# Shaping a nanobody against phosphoribosyl-ATP pyrophosphatase

A proline set in a helix, with glycine and alanines as near neighbours, was the most distinctive feature of the site chosen on phosphoribosyl-ATP pyrophosphatase from Planctomycetota. Charged side chains surrounded this small nonpolar patch. All structures and binding effects described here were inferred by computation, and none was observed experimentally.

Target sequence: MSQPREILESLERVVWERKNAPSEKSYTSRLFSEGVPAIGAKVTEEAGELVEAAARESVERVVCEAADLLYHMLVLLAFRAVPLSRVEDELARRFGISGLAEKASRTDTAGIGQSAGGKNDCSK

Starting nanobody (VHH): QVQLQESGGGLVQAGGSLRLSCAASGNTSRILFMGWYRQAPGKEREFVAGIYRNGLTIYADSVKGRFTISRDNAKNTVYLQMNSLKPEDTAVYYCAVIASPGRGSIEIDVYWGQGTQVTVSS

Backbone model:
């Protein structure tokens, strides 16, 4: 069996196909035509439903809501022409710096010891 | 299932201000997003500004810094404060609501107002 990541890559490919070849009957095409307002509405709805499911519903509901959230995140990324690999690269960058190593260095130097080149654009 | 009532359009000189209102009624508990679109003669309808249920706001680049969207949750009403108006802002402005048809649904419903004319003269 291929890596679990292959399923997400396959889903991403389908999402991009729907972006590049719109259809009136496609839910995904409809999301792309409505843009960030509609895609964002689904991302925020699914995130809230995932939290609610985790707090008081079954594991099966949690899995369903998490899948729905992942799907709409891929649609939003594709809307901005951002491949999932760019997100994976950023996560790998964070793990390559090591949160534990960075935290240990920060606590030794009151946080100033972080180099300017070590900060990423994902900070607030 | 959602009804929209728009108001506040009109004629204004360039540099002036207008405030649009859109009140939602009916099944408002499933509203995910309320916002404004506009359509100038001979052009496609375009997004202007909106606010999500969680309070996050988004704006088209052409209006950032000049327009402000806000919401009165008690009245299910959104407002678009339009400052520093330009002739290019002349359009019919439409209120739009995006709602969930039901819990667990992966679909959306989109409701539109009838539109209100905004005219900015030089």
């Amino acid at each position: 069996m291929s890596q679990p990541r292959e399923i997400l890559e396959s889903l991403e490919r389908v999402v991009w196909e729907r972006k590049n070849a719109p259809s009136e009957k496609s839910y995904t095409s409809r999301l792309f035509s409505e843009g960030v307002p509609a895609i964002g509405a689904k991302v925020t709805e699914e995130a809230g439903e995932l939290v609610e499911a985790a707090a008081r519903e079954s594991v099966e509901r949690v899995v369903c809501e998490a899948a729905d959230l992942l799907y709409h995140m891929l649609v939003l990324l594709a809307f901005r022409a951002v491949p999932l690999s760019r997100v994976e690269d950023e996560l790998a960058r964070r793990f390559g710096i090591s949160g534990l190593a960075e935290k240990a260095s920060r606590t030794d130097t009151a946080g100033i010891g972080q180099s300017a080149g070590g900060k990423n654009d994902c900070s607030k | 299932q959602v009804q929209l009532q728009e108001s506040g359009g009109g004629l204004v000189q360039a540099g002036g201000s207008l405030r649009l209102s859109c009140a939602a009624s009916g099944n408002t508990s499933r509203i995910l997003f309320m916002g404004w679109y506009r359509q100038a003669p001979g052009k496609e309808r375009e997004f202007v500004a909106g606010i999500y249920r969680n309070g996050l706001t988004i704006y088209a680049d052409s209006v950032k810094g000049r327009f402000t969207i806000s919401r009165d949750n008690a009245k299910n009403t959104v407002y678009l404060q339009m400052n520093s108006l330009k002739p290019e802002d002349t359009a019919v402005y439409y209120c739009a609501v995006i709602a969930s048809p039901g819990r667990g649904s992966i679909e959306i419903d989109v409701y539109w107002g009838q539109g209100t004319q905004v005219t900015v003269s030089s």

Residues are numbered sequentially along each chain, without an antibody numbering scheme. Initially the binder's F33, F47, Y52, I58 and I98 gathered around the proline, target P37, while CDR3 reached toward the charged surroundings. Each design was compared with the baseline, the best sequence up to that point.

## 1. L32->I and F33->A

With L32->I and F33->A in CDR1, the binder was predicted to end up binding far worse. L32 had rested against target A41 and E45, and F33 against P37, but the variant could not be placed reliably on the target. Alanine removed a ring and isoleucine moved a branch toward the backbone, so either could have spoiled the fit. Neither was kept.

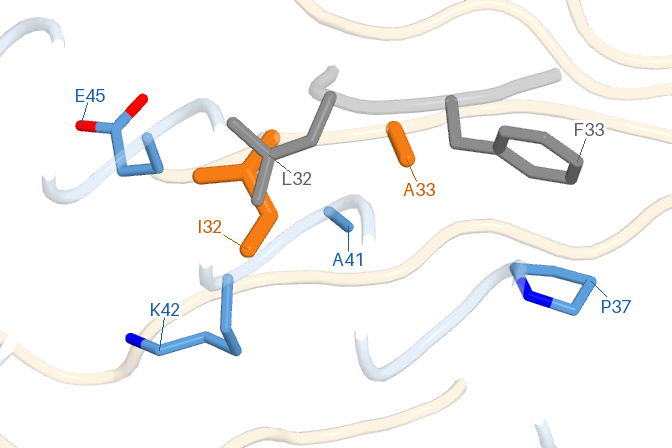
L32->I and F33->A near target P37, A41, K42 and E45, with old side chains gray, new ones orange and target residues blue. Each close-up shows one of several predicted models, with close polar atoms joined by dashes; the text goes by what most predictions agree on, which may be fewer bonds.

## 2. F33->S

The predicted consequence of F33->S alone was much weaker binding, and it was discarded. The contact with target P37 gave way to a complex with no dependable arrangement. Aromatic faces stack well against proline rings, and a small polar serine presumably could not supply that surface.

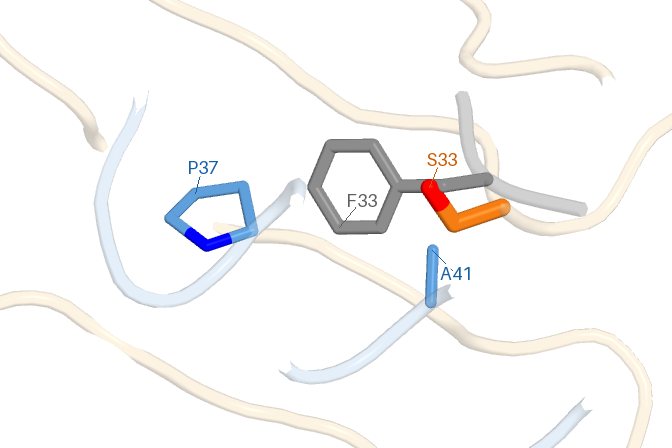
F33->S beside target P37 and A41.

## 3. Y52->D and N54->I

In CDR2, Y52->D and N54->I sharply reduced predicted binding and were dropped. Y52 had covered target P37, G40 and A41 and hydrogen-bonded to the V36 backbone, whereas N54 only grazed T44. No convincing binding mode remained. Exchanging the ring for a short, charged group seemed the likelier cause, although the changes were not separated.

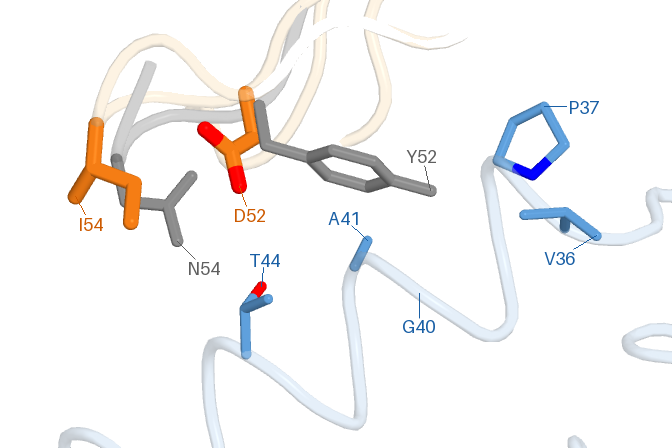
Y52->D and N54->I, laid onto the earlier pose, near target V36, P37, G40, A41 and T44.

## 4. Y52->D and S100->K

As for Y52->D with S100->K in CDR3, computed binding came out far worse, and the baseline stood. Binder S100 had hydrogen-bonded to target E45. Lysine could in principle pair with that glutamate, but would also bring positive charge near target K42. With the complex unresolved, neither possibility could be assessed.

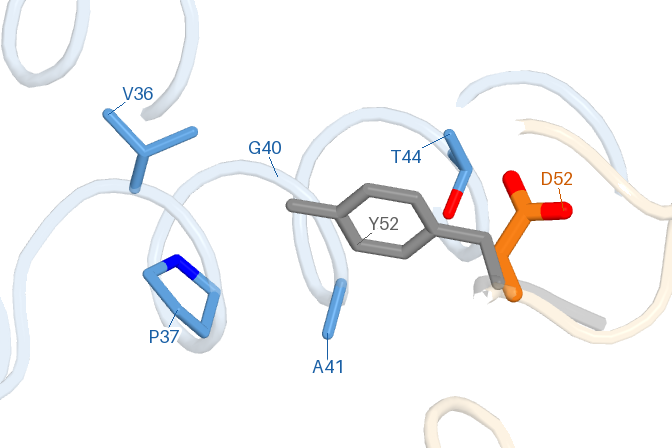
Y52->D, laid onto the earlier pose, beside target V36, P37, G40, A41 and T44.

## 5. Y52->D and I98->T

Combining Y52->D with I98->T in CDR3 worsened modelled binding greatly and left no trustworthy placement, so neither was retained. I98 had lain against target P37 and A38, and threonine offered a smaller, more polar surface. The same result with each partner pointed to the shared aspartate, probably ill suited to burial against a nonpolar patch.

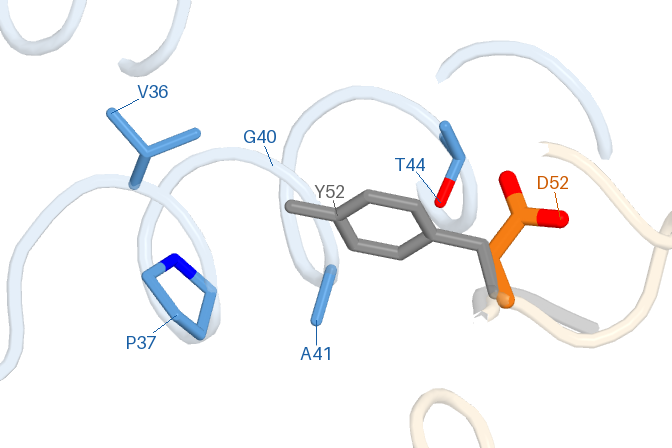
Y52->D superimposed on the earlier pose, with target V36, P37, G40, A41 and T44.

## 6. A99->R and S100->D

In this binder, A99->R and S100->D in CDR3 boosted predicted binding, and both entered the baseline. Position 99 made no lasting target contact before or after. D100 exchanged the serine's hydrogen bond to target E45 for a salt bridge with K42, while binder R53 gained a salt bridge to E45. Matching these neighbouring opposite charges plausibly explained the gain, though an indirect contribution from R99 could not be excluded.

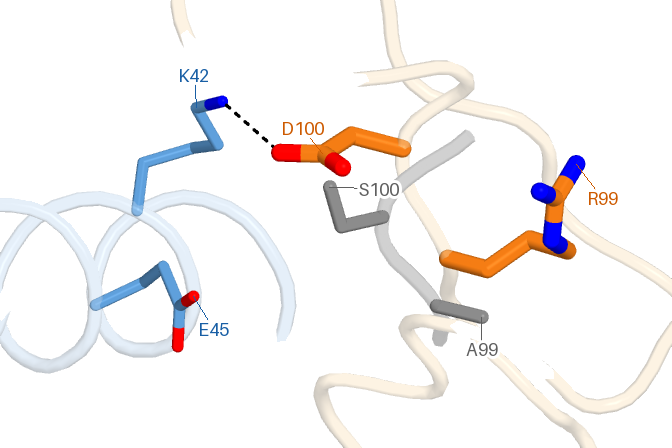
S100->D and A99->R near target K42 and E45.

## 7. R53->L

With R53->L in CDR2, the binder was expected to bind worse, so arginine stayed. Leucine lost the salt bridge to target E45 and found no stable contact, leaving binder D100 close to the like charge of E45. Binder R103 also lost its packing against target E49, and S105 its backbone hydrogen bond to target K42. R53 therefore seemed both to engage E45 and to offset the nearby acids.

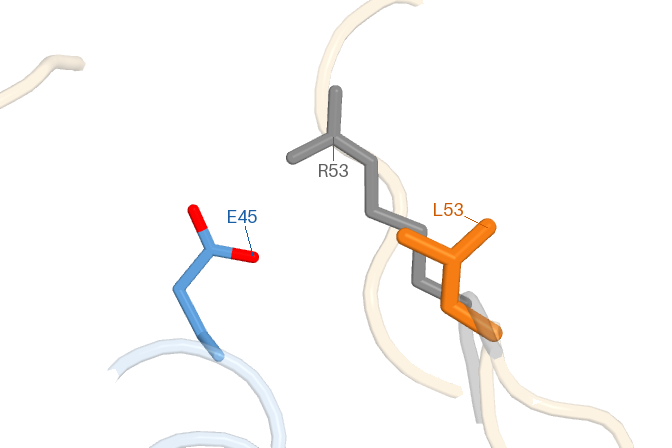
R53->L beside target E45.

## 8. N54->Q and I98->D

The computed effect of N54->Q and I98->D was a large loss of binding, with no credible docked arrangement, and both were abandoned. Glutamine merely lengthened a residue at the fringe of target T44. Aspartate, however, put charge where isoleucine had met target P37 and A38, not far from acidic E34, making it the more plausible cause.

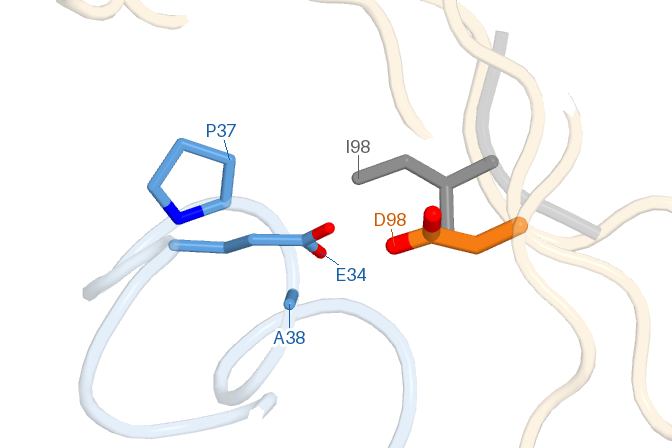
I98->D near target E34, P37 and A38.

## 9. D109->Y

In CDR3, D109->Y improved predicted binding and joined the baseline. The aspartate had only brushed target R30, and the tyrosine made no persistent target contact. The contacts did not explain the gain, which may have involved the loop's conformation or charge.

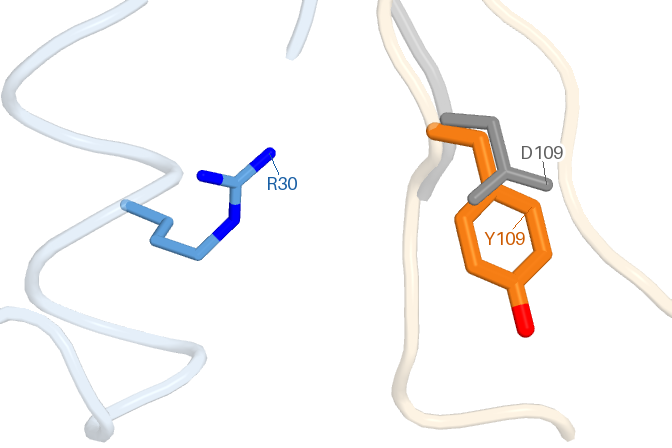
D109->Y near target R30.

## 10. Y52->F and I106->M

As for Y52->F in CDR2 and I106->M in CDR3, the binder ended up with better modelled binding, and both were carried forward. F52 gave up the hydrogen bond to the target V36 backbone but still covered P37, G40 and A41, suggesting that the ring mattered more than its hydroxyl. I106 had packed against target Y27, and the longer, flexible methionine also reached Y71 and H72. Methionine suits aromatic surroundings, but the gain could not be assigned to either change alone.

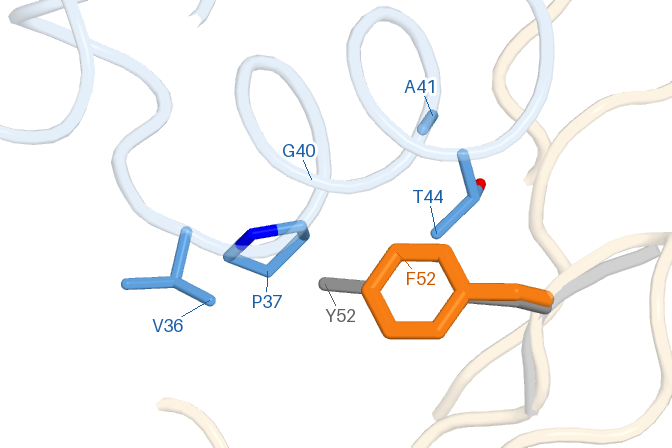
Y52->F against target V36, P37, G40, A41 and T44.

## 11. R103->N and V110->H

Predicted binding worsened after R103->N and V110->H in CDR3, and neither was adopted. Although close to the like charge of target R61, R103 had formed salt bridges with E57 and E65 and leaned on E49. The short, neutral asparagine held none of these, and binder S105 lost its backbone bond to target K42. H110 added a hydrogen bond to the valine's packing on target E34, and binder I108 gained contact with A38, but these additions apparently did not compensate.

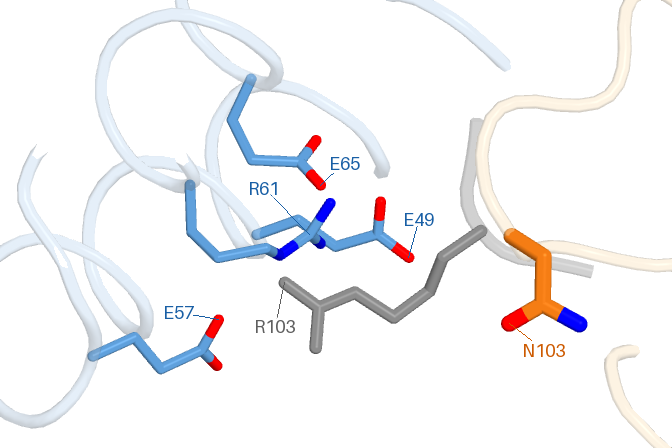
R103->N near target E49, E57, R61 and E65.

## 12. F52->L and G104->K

In this binder, F52->L and G104->K greatly reduced expected binding and were set aside. L52 touched target A41 and T44 but no longer covered P37 or G40. In CDR3, G104 had skimmed target D68, whereas lysine sat near positively charged R61, and the bond from binder S105 to target K42 disappeared. Lost ring packing, repulsion and lost glycine flexibility could all have contributed.

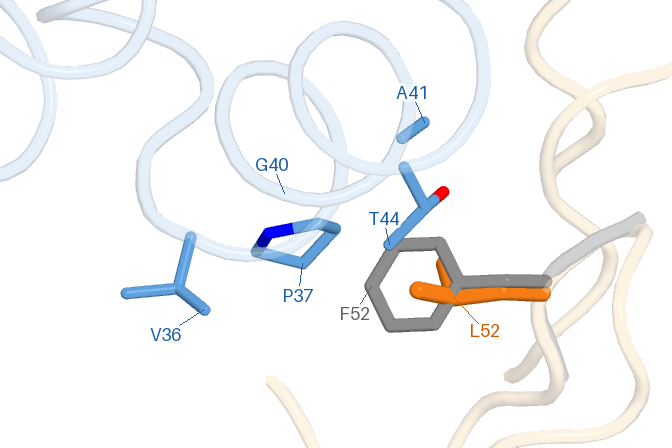
F52->L beside target V36, P37, G40, A41 and T44.

## 13. F33->Y and I58->V

With F33->Y in CDR1 and I58->V in CDR2, computed binding was worse, leaving the baseline unchanged. Y33 still lay against target P37, but V58 lost the isoleucine's marginal contact with V36, and binder framework residue F47 came away from P37. Either the added hydroxyl or the shorter side chain may have disturbed the cluster around the proline.

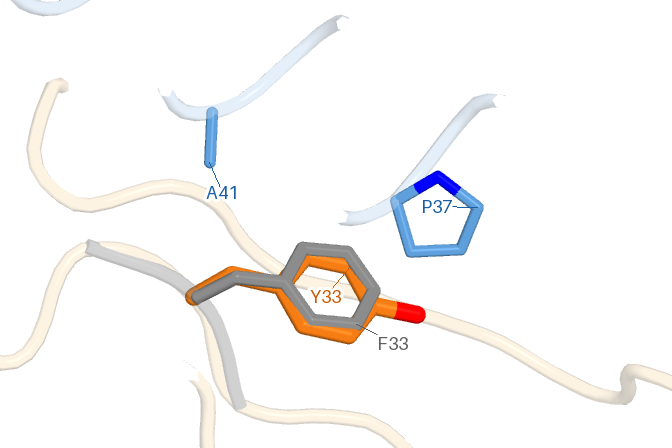
F33->Y beside target P37 and A41.

## 14. F52->W and D100->S

The predicted result of F52->W and D100->S was weaker binding, and both were rejected. Tryptophan kept the phenylalanine's contacts, adding packing on target V36 and a hydrogen bond to the P37 backbone. S100 returned to hydrogen-bonding with target E45, at the expense of its own salt bridge to K42 and that of binder R53 to E45. This reversed the pairing seen in design 6 and supported a role for D100, although tryptophan's own effect remained unknown.

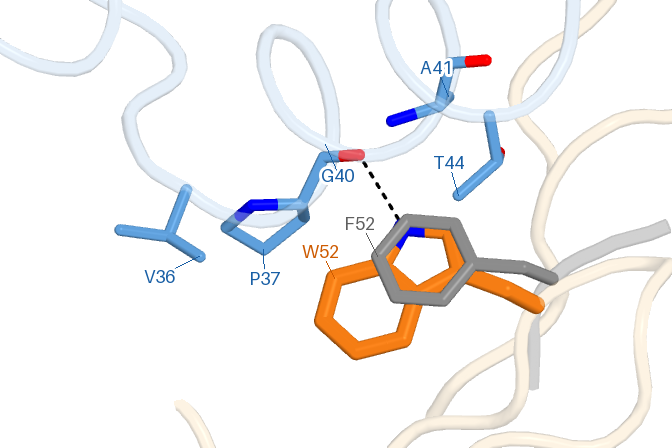
F52->W against target V36, P37, G40, A41 and T44.

## 15. R30->S and N54->R

Together, the binder changes R30->S in CDR1 and N54->R in CDR2 reduced modelled binding and were not kept. Binder R30 had bridged target E45 and E49, which serine no longer engaged. R54 replaced a glancing contact with target T44 by a salt bridge to E45 and packing on G48. Because binder R53 already served E45 in the baseline, the new arginine may have been a poor exchange for one that also reached E49.

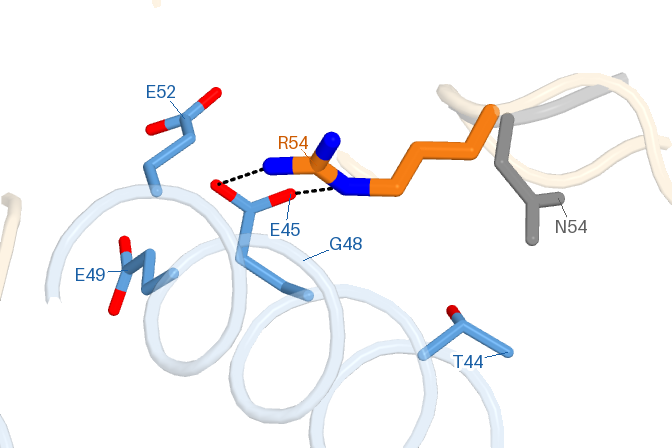
N54->R near target T44, E45, G48, E49 and E52.

## The resulting binder

The best sequence came from design 10 and carried Y52->F, A99->R, S100->D, I106->M and D109->Y. It was predicted to bind far better than the starting nanobody, with a confidently modelled interface.

Final sequence: QVQLQESGGGLVQAGGSLRLSCAASGNTSRILFMGWYRQAPGKEREFVAGIFRNGLTIYADSVKGRFTISRDNAKNTVYLQMNSLKPEDTAVYYCAVIRDPGRGSMEIYVYWGQGTQVTVSS

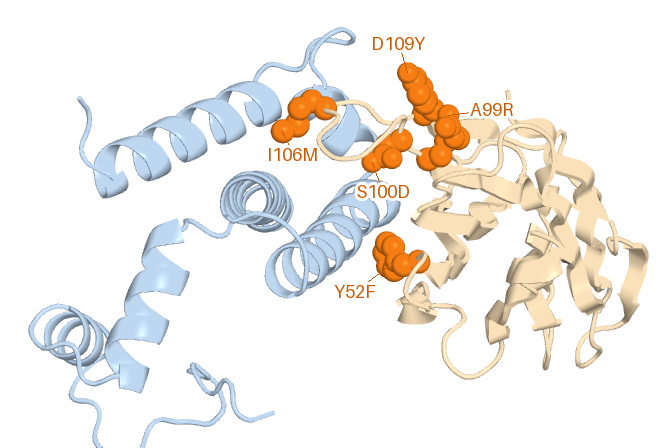
The final complex, with the target pale blue, the binder pale orange and side chains differing from the start as orange spheres.

## What the target wants

The predictions favored a nonpolar enclosure for target P37, A38, G40 and A41, built from phenylalanines at binder positions 33, 47 and 52, with L32 and I98 alongside. Designs that shrank or charged this cluster fared poorly, although only F33->S isolated such a change.

Around this core, they favored complementary charges: binder R30 and R53 toward target E45, binder R30 also toward E49, D100 toward K42, and R103 toward E57 and E65. Binder E107 paired with target R30, and the S105 backbone bonded to K42. A flexible hydrophobic residue at position 106 suited target Y27, Y71 and H72, while Y109 helped for reasons the contacts did not reveal.

On this computed evidence, a binder should avoid small side chains at position 33, acids at 52 or 98, lysine at 104 near target R61, and removal of the arginines facing the target's glutamates.